How does a binder hold on to a surface that is partly oily and partly polar? The site here, on a histidine triad nucleotide-binding protein from Spirochaetaceae, mixes hydrocarbon side chains with amides, a hydroxyl and a carboxylate. Covering the former sheds water favorably, while burying the latter costs energy unless they find new partners.

The target: MSIFEKILRKEIPANIIYEDDYAIAFPDIAPQAPIHILVVPKHPAKNFSDTAQWSPEARAGYMQSINQVIAQLNLTDGYRLVFNTGEDGGQTVDYLHLHILAGKAMSWPPFPL

The starting binder, a 121-residue nanobody: QVQLQESGGGLVQAGGSLRLSCAASRSIDNVLVSNWYRQPPGMQRELVATINRSGSTKYADSVKGRFTISRDRARNTVYLQMNSLKPEDTGVYYCNALYDEDDGYTLRLYWGQGTQVTVSS

The two are predicted to dock like this:
């Protein structure tokens, strides 16, 4: 059971800033930007590709949850949305989660050279 | 710890105005975003208005042109000016604020206790 599943089950605490039927959102404990929020779906998936097996309602619900978090954060200066997948993608937790990064200028390419 | 205290709610006739205040027990200079939500009777809480650190504002479509969010940094207070009130604006209004804590590692969301707004026809 991943740490995110424990947070969803309320077995460990998080500073939840958003919750609906499809997702919870909370700050990353090791932030990489002034705003670093994780959006974790309630419908299970290991990575983004697994969402292909979700119902259309579950996919639409999660997308709507992401948009609501963005609205609540009022990210008018811009933001970056990141799903990490696999080792090369930097995935370290085997439960789907979106990183919302904001509050600073972010370079391109999106990785150190 | 931060405490947020809402005030300014009450009973008002349709077409009237109210100004809600959200007073913070700590400086709002470290607030990244402040929000107003409302919870209509028997419904889920919904986002009404937001103001970020740079002063940019956004509003729910249902309140655009009628409600204004603002803040007074000297008084550590965020306001919601509500004009042209309708019965559908009835509900409990909550403020929250996302603080960048002094430790440099923690964002914390604080909620107020809520204030009732009732708009009679």
């Amino acid at each position: 059971m991943s740490i995110f599943e424990k947070i969803l089950r309320k077995e460990i605490p998080a500073n939840i800033i958003y919750e609906d039927d499809y997702a919870i959102a909370f700050p990353d404990i090791a932030p990489q930007a002034p705003i670093h929020i994780l959006v974790v779906p309630k419908h299970p998936a290991k990575n983004f590709s697994d969402t292909a097996q979700w119902s259309p309602e579950a996919r639409a619900g999660y997308m709507q949850s992401i948009n609501q978090v963005i609205a609540q954060l009022n990210l008018t200066d811009g933001y970056r949305l990141v799903f990490n997948t696999g080792e090369d993608g930097g995935q370290t937790v085997d439960y789907l989660h979106l990183h919302i990064l904001a509050g600073k200028a972010m370079s391109w390419p999106p990785f150190p050279l | 710890q931060v405490q947020l205290q809402e005030s300014g709610g009450g009973l008002v006739q349709a077409g009237g105005s109210l100004r809600l205040s959200c007073a913070a027990s700590r400086s709002i200079d470290n607030v990244l975003v402040s929000n107003w939500y409302r919870q209509p009777p028997g419904m889920q809480r919904e986002l009404v208005a937001t103001i970020n650190r740079s002063g940019s504002t956004k509003y729910a479509d249902s309140v655009k042109g009628r409600f204004t969010i603002s803040r007074d940094r000297a008084r550590n207070t965020v306001y919601l000016q509500m004009n042209s009130l309708k019965p559908e604006d009835t509900g409990v209004y909550y403020c929250n604020a996302l603080y960048d804590e002094d430790d440099g590692y923690t964002l914390r969301l604080y909620w107020g206790q809520g204030t009732q707004v009732t708009v009679s026809s």

Every structure and binding change here is computed, not measured. Numbering is sequential along each chain, with no antibody scheme. Each step mutates the parent, the best design so far, and CDR1, CDR2 and CDR3 are the nanobody's binding loops.

Problem: The starting binder cannot be placed reliably on the target, so its contacts are unknown. Does Leu98→Ala, in CDR3, leave the target bound more firmly?

Solution: No, less firmly, the model predicts. The variant's placement is also uncertain, so contacts cannot explain the loss.

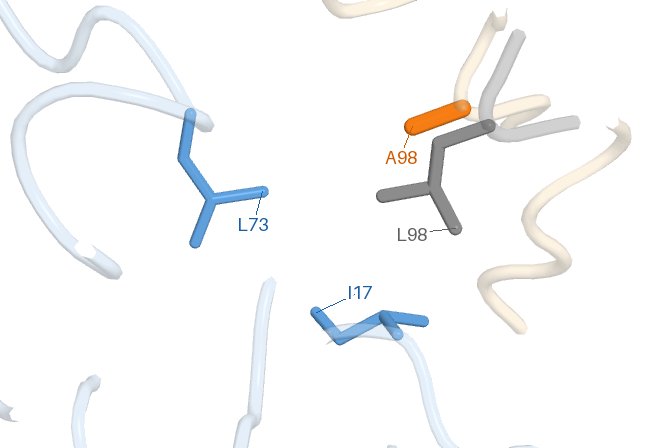
Leu98→Ala with target Ile17 and Leu73, showing the old side chain in gray, the new in orange and target residues in blue. Only one of the repeated predictions is pictured each time, with dashes for its possible hydrogen bonds; only those that persist from model to model count as bonds in the text.

Problem: Arg53, in CDR2, likewise has no known partner. Say whether Arg53→Phe raises binding.

Solution: It doesn't; it lowers predicted binding. An aromatic ring replaces a positive charge, but no trustworthy complex emerges to show why that hurts.

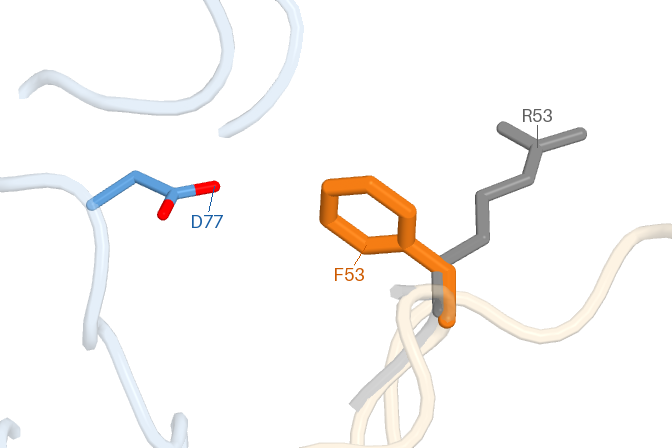
Arg53→Phe with target Asp77.

Problem: Neighboring Asn52 has no established contacts either. How does the Asn52→Leu variant bind compared with the parent?

Solution: More weakly, by prediction, and its position remains unresolved. Leucine is similar in size but lacks the hydrogen-bonding amide, which may matter.

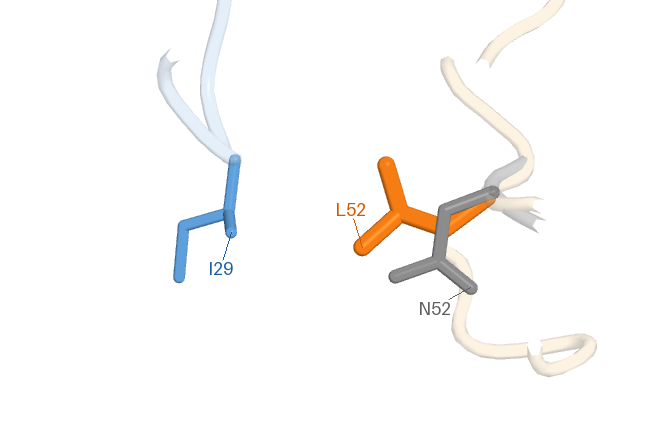
Asn52→Leu with target Ile29, the old binder laid onto the new pose.

Problem: Any binding benefit from Ser54→Arg, at another CDR2 position with no assignable contacts?

Solution: Yes, a predicted benefit, and the complex now takes a definite shape. Arg54 lies against target Asp77 and forms a salt bridge with it. The long, positive side chain probably supplies an anchor that serine could not. This variant becomes the parent.

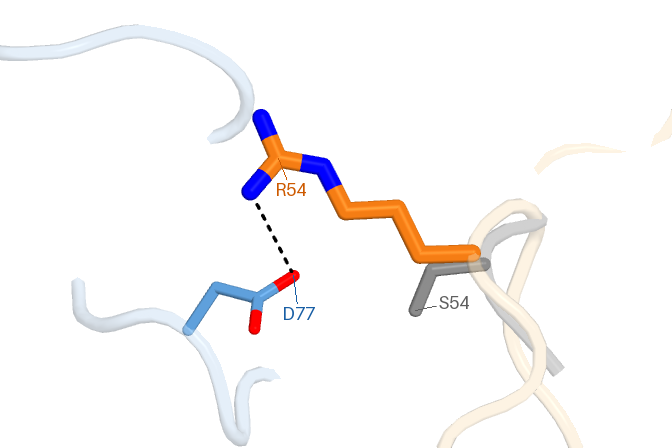
Ser54→Arg with target Asp77.

Problem: In this parent, Asn52 rests against target Asn74 and hydrogen-bonds to its backbone and to target Thr76. Explain what Asn52→Asp does to binding.

Solution: It severely impairs predicted binding, and the arrangement becomes uncertain. Aspartate keeps the shape but cannot donate a hydrogen bond from its side chain. Its negative charge may also be unwelcome near target Asp77.

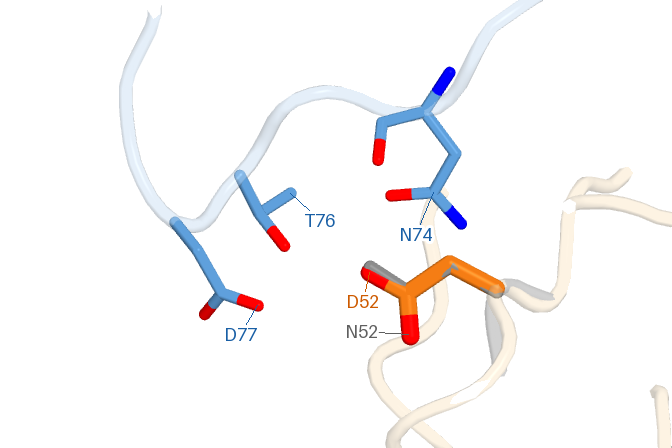
Asn52→Asp laid onto the parent's pose, with target Asn74, Thr76 and Asp77.

Problem: Val33 in CDR1 touches target Leu73, and Thr50 in CDR2 touches target Asn74. Is Val33→Phe/Thr50→Gln bad news for binding?

Solution: Yes, predicted binding suffers badly, and no dependable placement survives. Both replacements are larger and might crowd the interface, though this step cannot separate their effects.

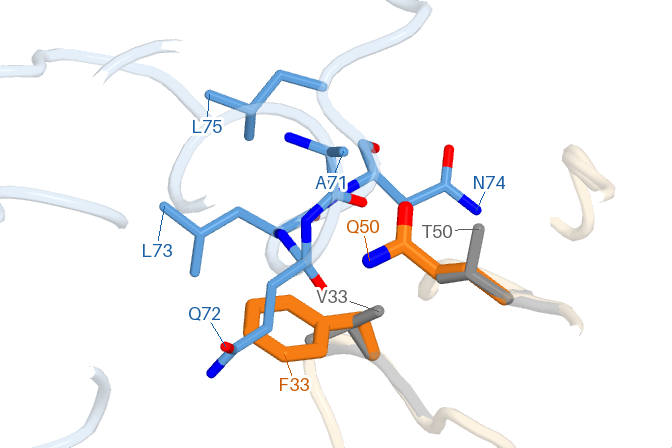
Val33→Phe/Thr50→Gln laid onto the parent's pose, with target Gln72, Leu73 and Asn74.

Problem: Does Val33→Phe alone, changing just the contact with target Leu73, give a firmer hold than the parent's?

Solution: No, a far weaker one is predicted, again without a settled complex. This mutation is damaging enough by itself, probably because the ring overfills a space suited to valine. The effect of Thr50→Gln remains unknown.

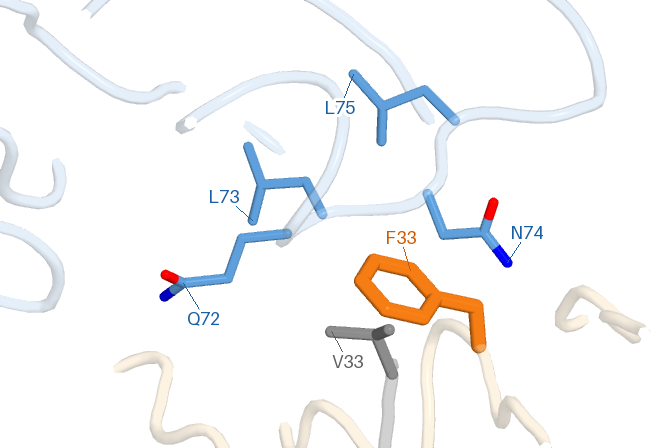
Val33→Phe with target Gln72, Leu73, Asn74 and Leu75.

Problem: Arg54 pairs with target Asp77, while Leu98 only grazes target Ile17 and Leu73. Does Arg54→Leu/Leu98→Gly raise binding?

Solution: It doesn't; predicted binding drops sharply and the docking becomes unreliable. Leucine cannot form the salt bridge, and glycine may loosen the base of CDR3. Earlier steps suggest that both positions matter, so either could be responsible.

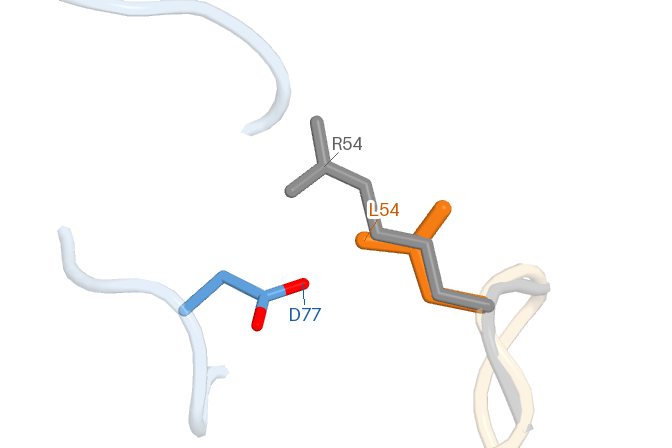
Arg54→Leu, from the double mutant laid onto the parent's pose, with target Asp77.

Problem: Asn52 hydrogen-bonds to target Thr76 and the backbone of target Asn74. Describe how the Asn52→Glu variant compares with the parent.

Solution: It is predicted to bind much more weakly, with no clear placement. Extra reach does not rescue an acid here. Since uncharged leucine also lost in the starting binder, the missing amide is a likelier common cause than charge alone.

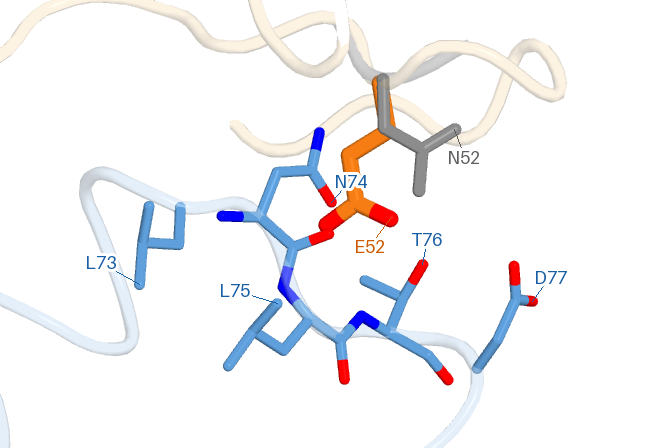
Asn52→Glu laid onto the parent's pose, with target Asn74, Thr76 and Asp77.

Problem: Thr106, in CDR3, just brushes target Asn15. Is there any benefit from Thr106→Asn?

Solution: Yes, a large predicted benefit. Asn106 brushes the same residue just as lightly, so contacts do not explain the gain. Asparagine tolerates backbone turns that branched threonine disfavors, which might help the loop settle. The mutation joins Arg54 in the parent.

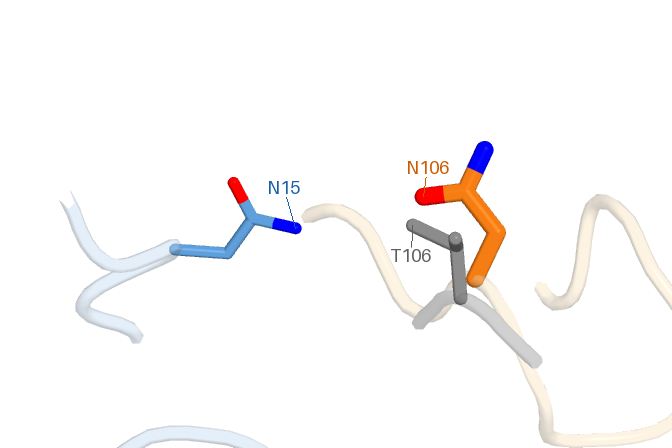
Thr106→Asn with target Asn15.

Problem: Leu32 in CDR1 leans on target Ile35, and Gly104 in CDR3 skims target Pro31 and Pro34. What does Leu32→Val/Gly104→Leu do to binding?

Solution: It enhances predicted binding. Val32 keeps the Ile35 contact, and Leu104 skims only Pro31. Elsewhere, binder Tyr105 settles against target Ala33 and Pro34, while the backbone of binder Leu107 loses a hydrogen bond to target Asn15. This suggests a small rearrangement of CDR3, but neither mutation can be credited alone. Both are carried forward.

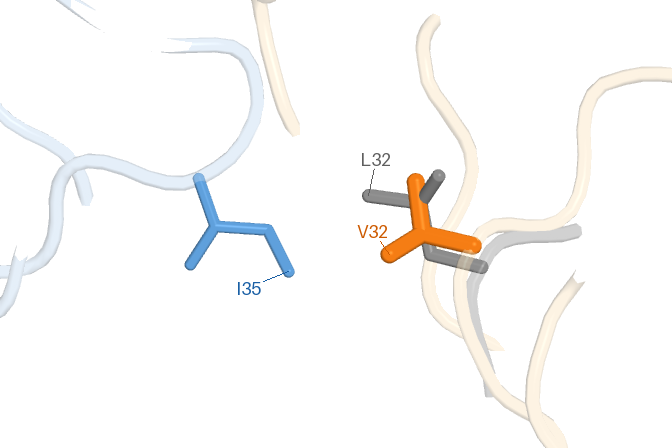
Leu32→Val, from the double mutant, with target Ile35.

Problem: Arg54 bridges to target Asp77, and Leu107 in CDR3 sits against target Pro27. Is Arg54→Ser/Leu107→Lys bad news?

Solution: Yes, predicted binding suffers heavily, and the model loses track of where the binder sits. Serine undoes the salt bridge, while lysine brings a charge to a nonpolar patch. Both are plausible causes.

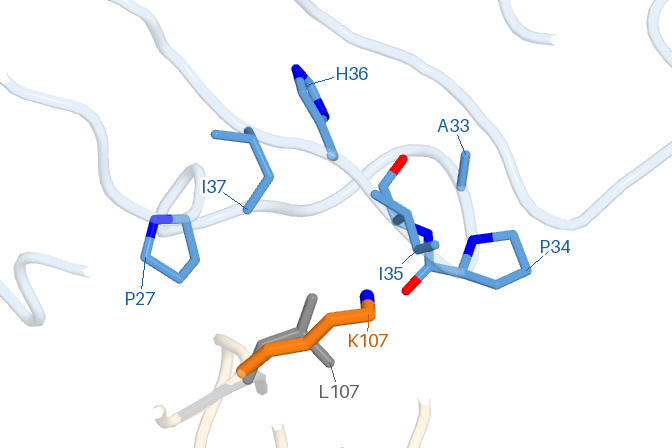
Leu107→Lys, from the double mutant laid onto the parent's pose, with target Pro27, Ile35 and Ile37.

Problem: Arg53 makes no steady contact with the target in the current parent. Does Arg53→Phe leave the target bound more firmly in this setting?

Solution: No, about as firmly, by prediction. Phe53 rests on target Gly103, and binder Asn52 trades its hydrogen bond to target Thr76 for one to Asp77, with no net gain. The same mutation hurt the starting binder, so its effect appears to depend on context. The parent stays.

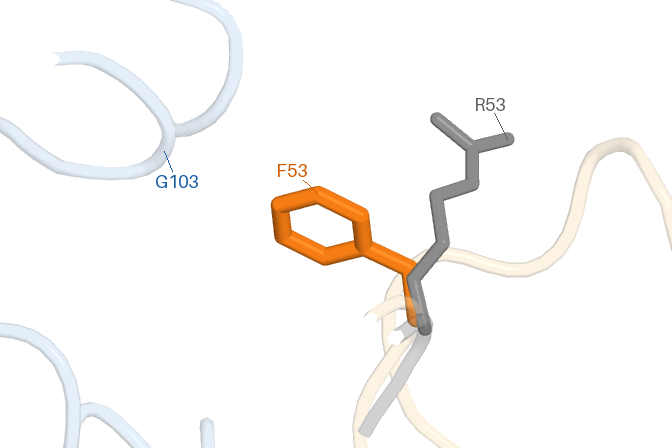
Arg53→Phe with target Gly103.

Problem: Neither Ile28, in CDR1, nor Arg53 touches the target consistently. Say whether Ile28→Leu/Arg53→Phe raises binding.

Solution: It doesn't; predicted binding is essentially flat. Leu28 also lacks a steady partner, Phe53 only grazes target Gly103, and binder Asn52 again gains a hydrogen bond to target Asp77. Both positions seem peripheral, and neither mutation is kept.

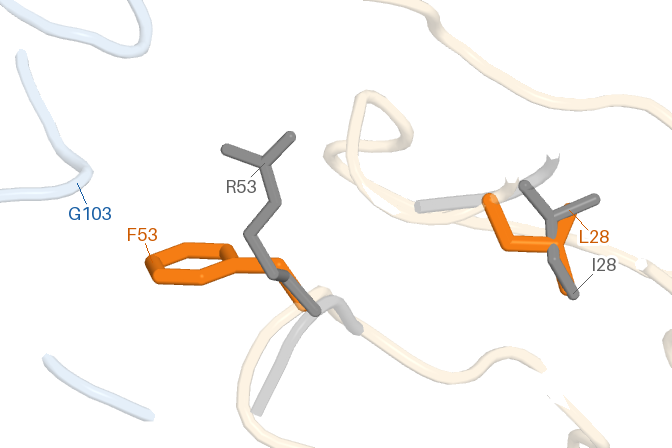
Ile28→Leu/Arg53→Phe with target Gly103.

Problem: Val33 meets target Leu73, and Leu107 meets target Pro27. How does the Val33→Ser/Leu107→Ser variant compare with the parent?

Solution: It binds far more weakly in the model, and its placement is doubtful. Small hydroxyl side chains probably leave those oily surfaces poorly covered, though the loss cannot be apportioned between them.

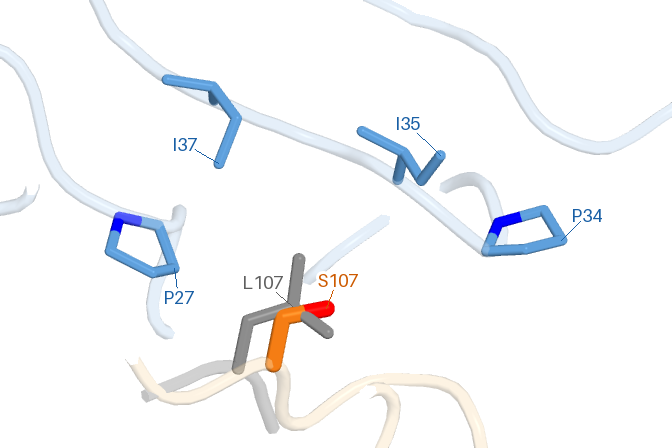
Leu107→Ser, from the double mutant, with target Pro27, Pro34, Ile35 and Ile37.

Problem: Tyr105, in CDR3, lies across target Pro31, Ala33 and Pro34. Any binding benefit from Tyr105→Gly?

Solution: No predicted benefit, and no real harm. Gly105 makes only glancing contact with the prolines. Aromatic rings often stack well on proline, but this one appears dispensable, or else glycine's flexibility compensates. The parent keeps its tyrosine.

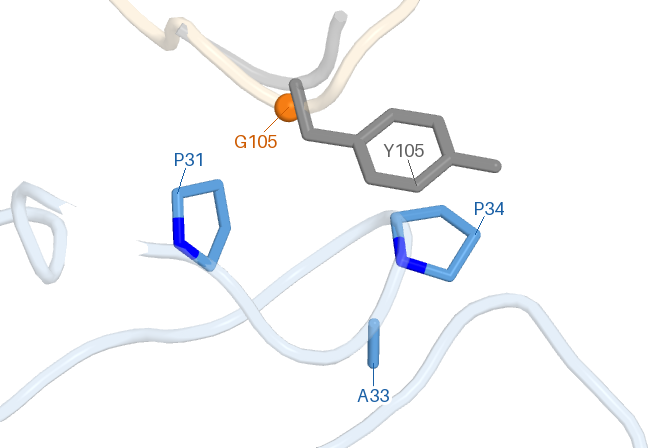
Tyr105→Gly with target Pro31, Ala33 and Pro34.

Problem: Asn52 hydrogen-bonds to target Asn74 and Thr76, while Tyr105 covers target Pro31, Ala33 and Pro34. Explain what Asn52→His/Tyr105→Val does to binding.

Solution: It greatly impairs predicted binding, leaving no credible placement. Histidine is the likelier culprit, since every other replacement of Asn52 lost and the tyrosine ring proved expendable. Still, branched valine could constrain CDR3 in a way glycine does not.

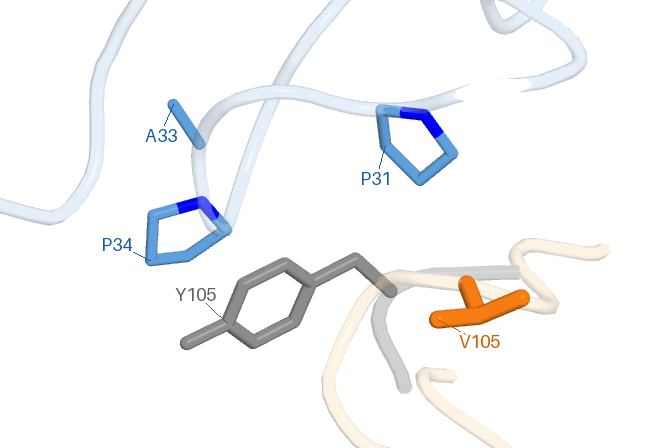
Tyr105→Val, from the double mutant laid onto the parent's pose, with target Pro31, Ala33 and Pro34.

Problem: Binder Asp103, in CDR3, has no steady partner on the target, and Tyr105 rests on target Pro31, Ala33 and Pro34. Is Asp103→Gly/Tyr105→Gly bad news for binding?

Solution: No, the prediction is roughly neutral. The new glycine at 103 makes no lasting contact either, and Gly105 again skims the prolines. Neither original side chain seems essential, and the parent stands.

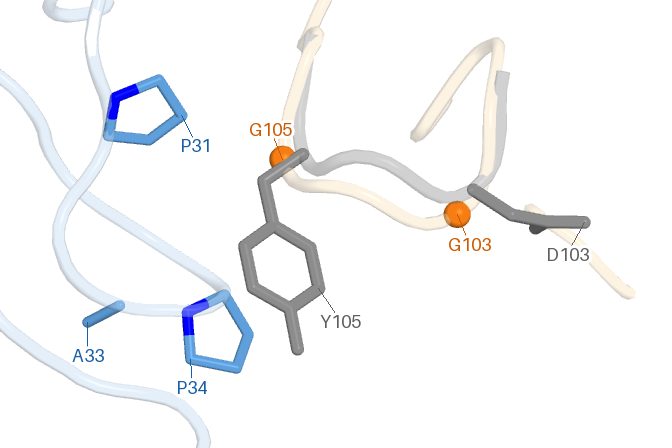
Asp103→Gly/Tyr105→Gly with target Pro31, Ala33 and Pro34.

The best design overall carries Leu32→Val/Ser54→Arg/Gly104→Leu/Thr106→Asn. It is predicted to bind far better than the starting nanobody, and its modelled interface is well defined.

Its sequence: QVQLQESGGGLVQAGGSLRLSCAASRSIDNVVVSNWYRQPPGMQRELVATINRRGSTKYADSVKGRFTISRDRARNTVYLQMNSLKPEDTGVYYCNALYDEDDLYNLRLYWGQGTQVTVSS

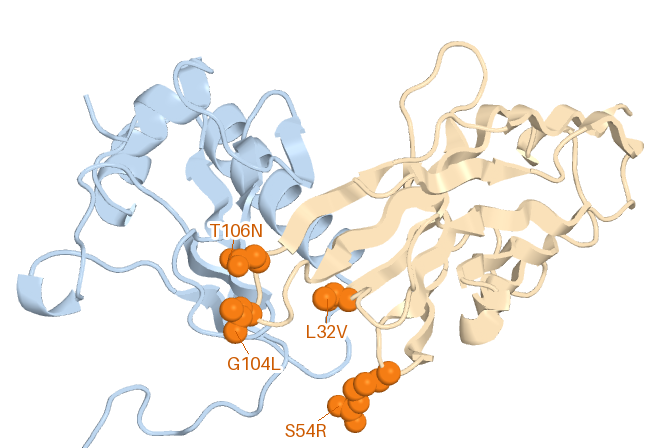
The final complex, with the target in pale blue, the binder in pale orange and side chains that differ from the start as orange spheres.

So what does this target want? At its polar loop, the predictions favor arginine at binder position 54, paired with target Asp77, and asparagine at 52, hydrogen-bonded to target Asn74 and Thr76. Binder Thr50, Ser56 and Lys58 line the same loop. On the adjoining helix, binder Asn35 and Tyr37 hydrogen-bond to target Gln72, and binder Leu47 meets Ala71, although none of these supporting contacts was tested on its own.

For the oily surfaces, the predictions favor modest aliphatic side chains: binder Val33 on target Leu73, Val32 on Ile35, Leu107 on Pro27 and Leu109 on Ile17. In CDR3, binder Arg108 hydrogen-bonds to target Asn15, Asn106 is strongly preferred to threonine despite its faint contact, and Leu104 is favored in company with Val32. Binder positions 28, 53, 103 and 105 tolerate some change once the interface is established.

The predictions argue against replacing Asn52, giving up Arg54, putting a bulky ring at 33 or shrinking Leu98. They also disfavor polar side chains at 33 and 107, though that evidence comes only from double mutants.